Student: The target is N-acetylglutamate synthase from Actinomycetes: MARSLDGLVLVPVADQAPGQVGTRTRFTYHEKDGEIWAGYAGGDVVRGHLVGTREGDRLDFRYVQLKRDGTTSSGHCVSTVVELPDGRVRLEESWEWESQPGSGTSVVEQVTEHDS

The starting design is a 70-residue minibinder: NRQKIEALMYELLGEAVSFLIIAKGRKKGLSEEEIQEKVDKFKVWNDSKPKLGDPPDIDKILEYVDKLIQ

In silico complex, binder last:
């Protein structure tokens, strides 16, 4: 089983695209006894919350968020926890909105900078 | 309106947490009837919170969930 998510900060993967909104959203994950949750913000997201469960390397969670235009949205995500060769955590996500049509995939990874 | 926005965030987060209660209850082997009773109790508790414009307090919510499932 890959490492605990507790206390990890993850960001969307940005493929050589300076200024992409993907790297501006930061997720601070927590994990205890198979329960996972995170707060997140950045880009168009003023504040988001996710809560769910972990079984092995599979996360199953729901998320809700308030956007800068005052609208809210919510969805369901199933993620696979992957440990990279350098020891950082990557989440490979399959999400779908529940508040509106739409589904997709995304990748977030533990931040590469560590100053402390 | 800040109060209206945060009340909506409490409601949406409460729906997400209800799914968490179901998942945790099944993992602990609780009956579906007992799980539904805990979901209902959580919704009453969550709906009773003052709507003063503060953001949801996720730590308090999850603490309450842990007590419900114990």
């Amino acid at each position: 089983m890959a490492r605990s998510l507790d206390g990890l900060v993850l960001v969307p993967v940005a493929d050589q695209a300076p200024g992409q909104v993907g790297t501006r959203t930061r997720f601070t994950y927590h994990e205890k006894d198979g329960e996972i949750w995170a707060g997140y913000a950045g880009g168009d997201v003023v504040r988001g919350h996710l809560v769910g469960t972990r079984e092995g390397d599979r996360l199953d969670f729901r998320y809700v968020q308030l956007k800068r235009d005052g609208t809210t949205s919510s969805g369901h995500c199933v993620s696979t926890v992957v440990e990279l060769p350098d020891g950082r955590v990557r989440l490979e996500e399959s999400w779908e909105w529940e508040s509106q049509p739409g589904s997709g995939t995304s990748v977030v990874e533990q931040v590469t900078e560590h100053d402390s | 309106n800040r109060q209206k926005i945060e009340a909506l965030m409490y409601e949406l987060l409460g729906e997400a947490v209800s799914f968490l209660i179901i998942a945790k209850g099944r993992k602990k082997g609780l009956s579906e009837e007992e799980i539904q009773e805990k979901v209902d109790k959580f919704k009453v508790w969550n709906d009773s919170k003052p709507k003063l414009g503060d953001p949801p307090d996720i730590d308090k919510i999850l603490e309450y969930v842990d007590k419900l499932i114990q």

Where do they meet?

Tutor: Mostly on the target's strands. Binder helix 1 lays Ile5, Leu8, Met9, Leu12 and Leu13 across a patch including target His49, Val64, Leu66 and Thr72, while helix 3 covers target Trp37. All structures and outcomes here are computed predictions, so real binding may differ. Each step mutates the best binder so far, called the template.

Student: What happens with A16S, D59T and D66N?

Tutor: The design ranks far worse. In helix 1, Ser16 keeps alanine's light contact with target Val51 and Arg62 and also grazes Val64. In helix 3, Thr59 brushes target Trp37 as aspartate does, and Asn66 removes a negative charge near target Glu35. Binder Met9 also shifts from target Gln65 and Leu66 to His49, which binder Leu13 leaves. No single mutation can be blamed from this step.

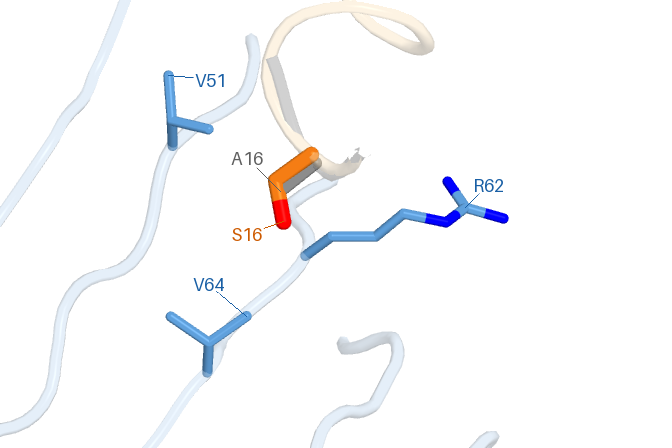
A16S is shown near target Val51, Arg62 and Val64, with the old side chain gray, the new one orange and target residues blue. Here and below, any dashes link polar atoms that lie close in one sampled model; the description keeps to bonds found in a majority of the models.

Student: And F19P?

Tutor: It is expected to hurt badly. Binder Phe19 lies against target Arg62, and with proline the binder has no reliable placement. Proline removes the aromatic ring and lacks the backbone hydrogen bond donor that helix 1 uses, so either loss could matter.

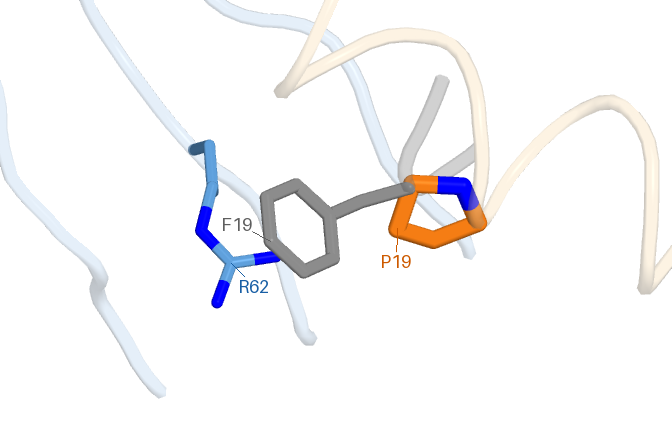
F19P is shown with target Arg62.

Student: How about A16T, P56E and D66R?

Tutor: That is a much poorer predicted binder. Thr16 presses on target Arg62 more than alanine does, while loop residue Glu56 loses proline's faint contact with target Arg47 and His49. Binder Arg66 turns the repulsion with target Glu35 into a salt bridge, but sits near the target's positive Lys32. A new salt bridge does not guarantee a better design.

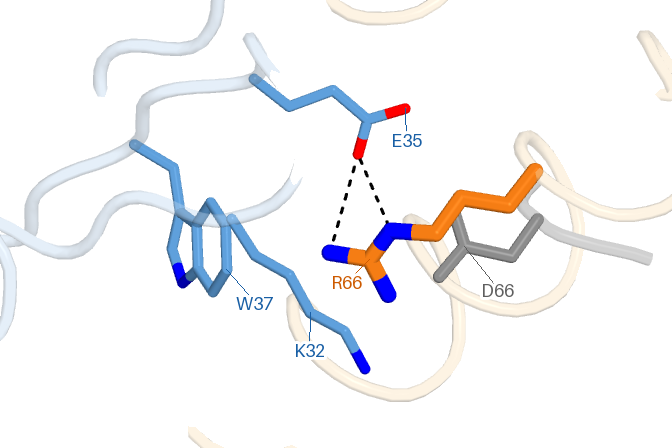
D66R is shown with target Lys32, Glu35 and Trp37.

Student: What does D66L do alone?

Tutor: It is far inferior by the score. Leucine removes the like charge beside target Glu35, yet the predicted complex becomes uncertain. Perhaps a greasy side chain suits this charged edge poorly, but the contacts do not settle it.

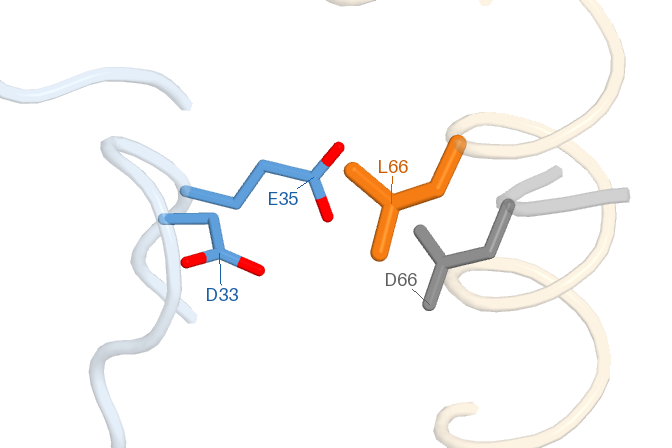
D66L is shown with target Asp33 and Glu35.

Student: What about I5Y, M9F and A16I?

Tutor: Together they rank far worse. In the template, Ile5 rests on target Leu66, Met9 on target Gln65 and Leu66, and Ala16 skims target Val51 and Arg62. With all three enlarged, no dependable binding mode emerges, possibly because this face of helix 1 is overcrowded.

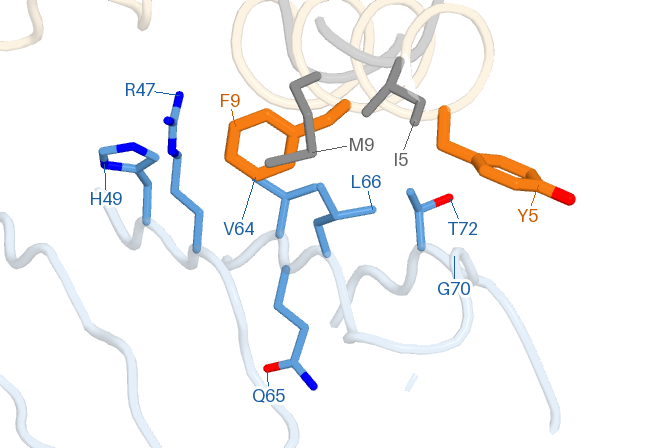
M9F and I5Y are shown with target residues including Arg47, His49, Gln65 and Leu66.

Student: And M9Q by itself?

Tutor: It is expected to hurt greatly. Methionine's fit against target Gln65 and Leu66 gives way to an uncertain complex. Glutamine is similar in length but polar, which suggests that this position needs a hydrophobic side chain.

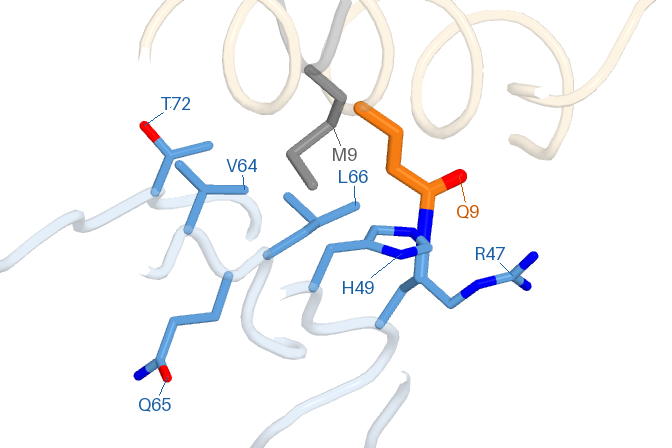
M9Q is shown with target residues including Val64, Gln65 and Leu66.

Student: What comes of K4E, P56L and L62I?

Tutor: This design ranks better and becomes the template, carrying all three forward. In the binder's loop, Leu56 settles against target His49, which proline only grazes. Ile62 keeps leucine's contact with target Trp37, and position 4 in helix 1 has no lasting contact either way.

Elsewhere, binder Leu20 gains target Val51, binder Asp59 hydrogen bonds to target Trp37, and binder Asp66 forms a salt bridge with target Lys32, while binder Pro55 leaves target Arg47. Leucine's longer nonpolar reach from the loop is a plausible cause, but the mutations are not tested separately.

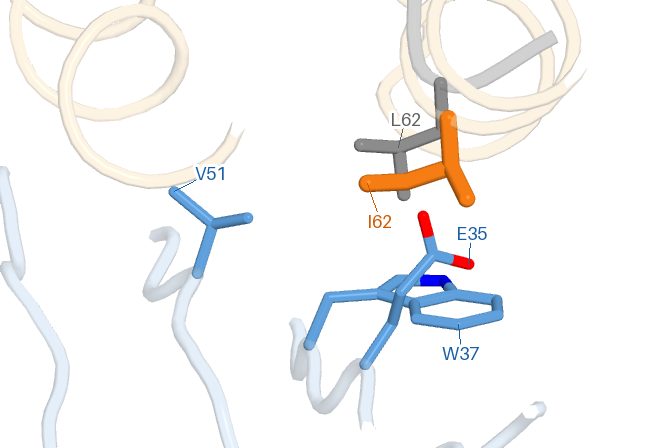
L62I is shown with target Glu35, Trp37 and Val51.

Student: How does L13Y fare on that template?

Tutor: It gives a much poorer predicted binder. Leu13, midway along helix 1, nestles against target His49 and Val64, whereas the tyrosine variant cannot be placed with confidence. A rigid ring with a hydroxyl may be too large or too polar there.

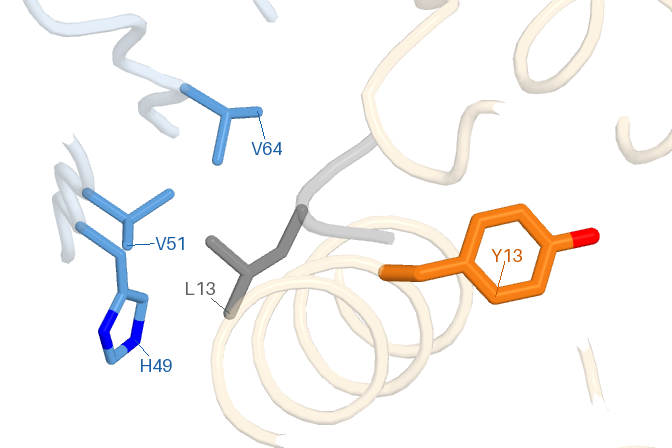
L13Y is shown with target His49, Val51 and Val64.

Student: And A16E, L20V and I62K?

Tutor: They are far inferior by the score, and the binder's position becomes unclear. Charges replace binder Ala16, near target Val51 and Arg62, and binder Ile62, on target Trp37. Valine shortens binder Leu20, which covers target Val51 and Gly52. Any of these could spoil the nonpolar packing.

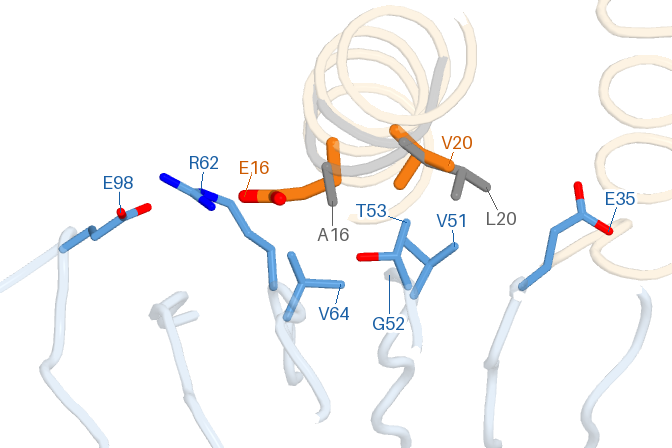
A16E and L20V are laid onto the template's pose, with target residues including Val51, Gly52 and Arg62.

Student: What about L8Y, A16M and V65H?

Tutor: The combination ranks far worse. In the template, Leu8 leans on target Thr72, Ala16 lies near target Val51, and Val65 in helix 3 just reaches target Glu35. Each replacement is bulkier, and no trustworthy arrangement remains to show which is responsible.

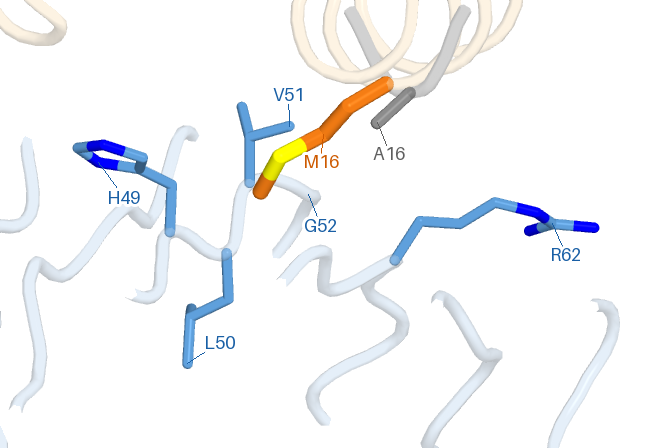
A16M is laid onto the template's pose, with target residues including His49, Val51 and Arg62.

Student: What does L13R do?

Tutor: It is expected to hurt severely. Leucine's seat on target His49 and Val64 again gives way to an uncertain complex. Arginine and tyrosine are both larger and more polar than leucine, so this spot seems to prefer a compact hydrophobic residue.

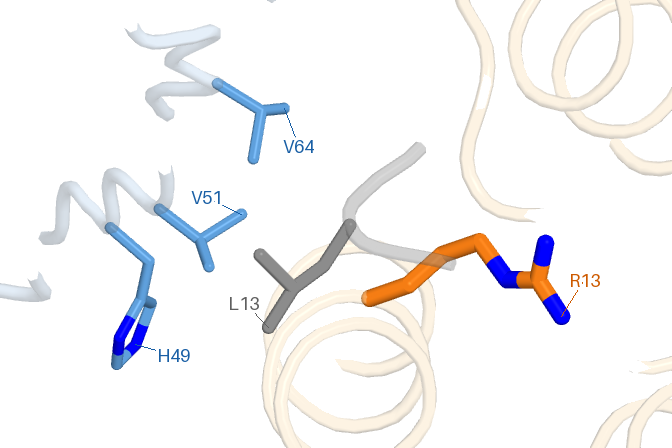
L13R is shown with target His49, Val51 and Val64.

Student: And A16L alone?

Tutor: That makes a far poorer predicted binder. Alanine only skims target Val51 and Arg62, which might look like a gap to fill, yet leucine leaves no convincing fit. The helix probably runs too close to the strands here to accept it.

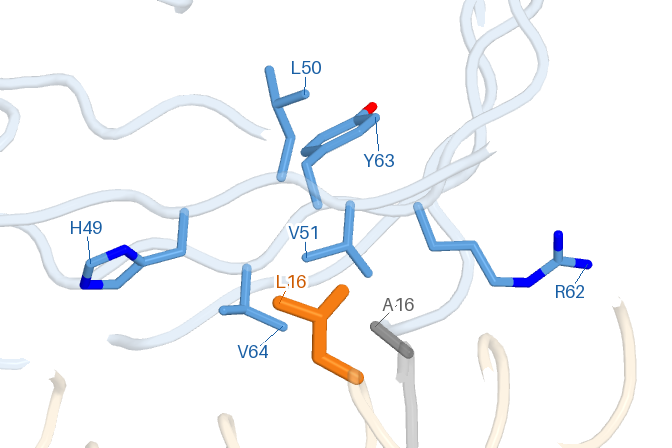
A16L is shown with target residues including Val51, Arg62 and Val64.

Student: How does A16S do alone?

Tutor: It also ranks far worse. Ser16 presses on target Arg62 more than alanine does, and binder Leu20 loses target Val51. Even an added hydroxyl is costly, perhaps through crowding or through burying a polar group.

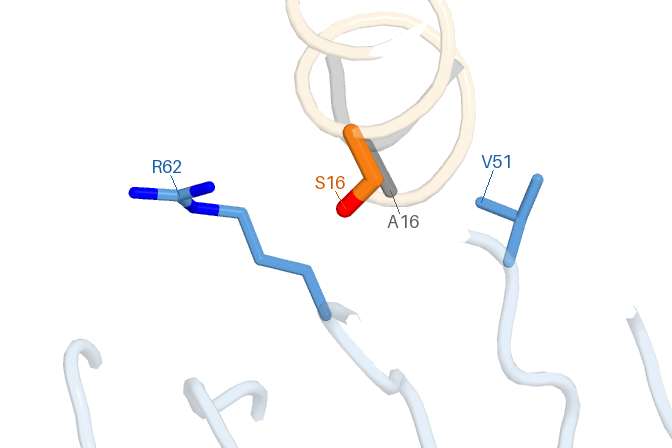
A16S is shown with target Val51 and Arg62.

Student: What about L8K, L12V and A16T?

Tutor: The result is far inferior by the score. Along helix 1, Lys8 retains leucine's contact with target Thr72, while the shorter Val12 keeps target Val64 but loses Thr72. Binder Thr16 sits more firmly on target Val51 and Arg62, binder Ile58 gains target Val51, and binder Leu20 leaves target Gly52. The causes are mixed, though the outcome fits a preference for alanine at position 16.

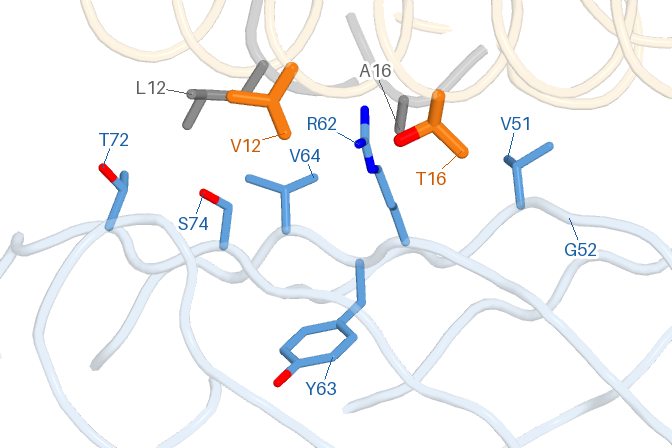
L12V and A16T are shown with target residues including Val51, Arg62, Val64 and Thr72.

Student: And K27T?

Tutor: It ranks about the same, so the template keeps lysine. Lys27, toward the end of helix 1, only brushes target Arg54 and Glu55, and threonine makes no consistent contact. That peripheral touch appears to contribute little.

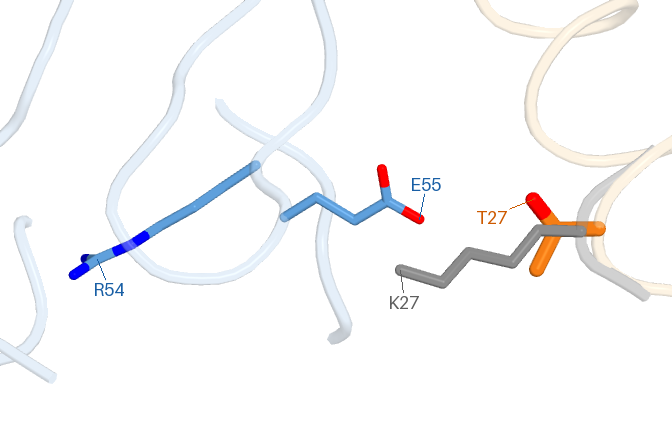
K27T is shown with target Arg54 and Glu55.

Student: What does E6D do?

Tutor: It is superior by the score and joins the template. Asp6 in helix 1 keeps glutamate's salt bridge with target Arg47, using a side chain one carbon shorter. Binder Ile5 and Met9 now also lie against that arginine, and binder Leu8 gains target Leu66. Meanwhile, binder Met9 loses target Gln65 and binder Leu20 loses target Val51. The shorter link may draw this end of the helix into a snugger fit.

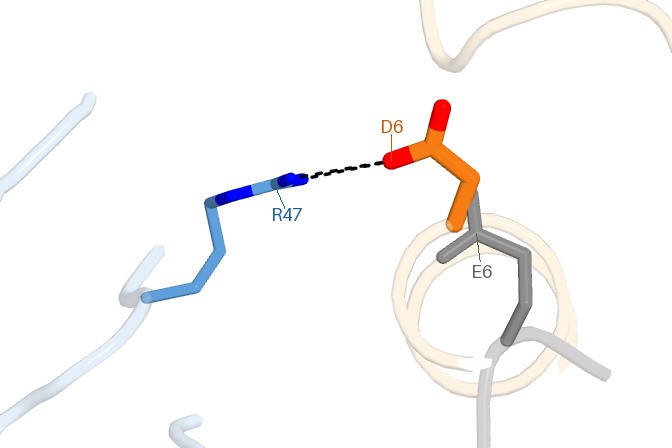
E6D is shown with target Arg47.

Student: Which design is best overall?

Tutor: The one carrying K4E, E6D, P56L and L62I, which ranks better than the start and has a confidently predicted interface: NRQEIDALMYELLGEAVSFLIIAKGRKKGLSEEEIQEKVDKFKVWNDSKPKLGDPLDIDKIIEYVDKLIQ

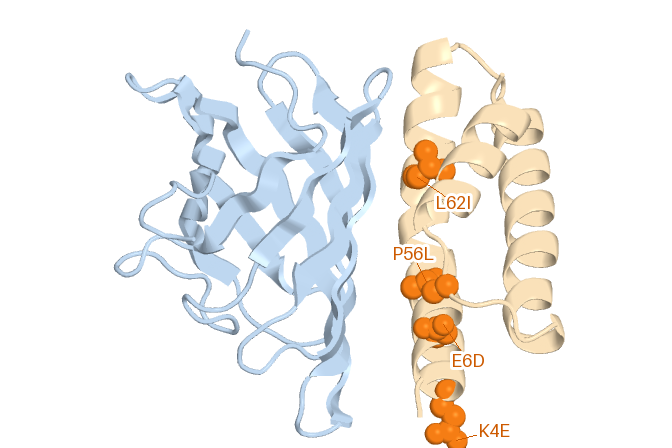
The final complex is shown with the target pale blue, the binder pale orange and the side chains that differ from the start as orange spheres.

Student: So what does this target want from a binder?

Tutor: The predictions favor a hydrophobic stripe on helix 1. Binder Ile5, Leu8, Met9, Leu12 and Leu13 cover target Arg47, His49, Val64, Leu66 and Thr72. Further along, binder Val17, Phe19 and Leu20 meet target Val51, Arg62 and Gly52 respectively, with a small alanine at binder position 16. Aliphatic residues at binder positions 56, 58 and 62 cover target His49 and Trp37, and binder Asp59 hydrogen bonds to that tryptophan.

Around this core, the favored design pairs binder Asp6 with target Arg47, binder Lys24 with target Glu35, and binder Asp66 with target Lys32. Binder Lys27 also pairs with target Glu55 in the final model, though replacing it in the earlier template makes little difference.

The predictions argue against enlarging binder Ala16, placing polar or bulky residues at positions 9 and 13, putting proline at 19, and replacing Asp66 merely because a like charge lies nearby.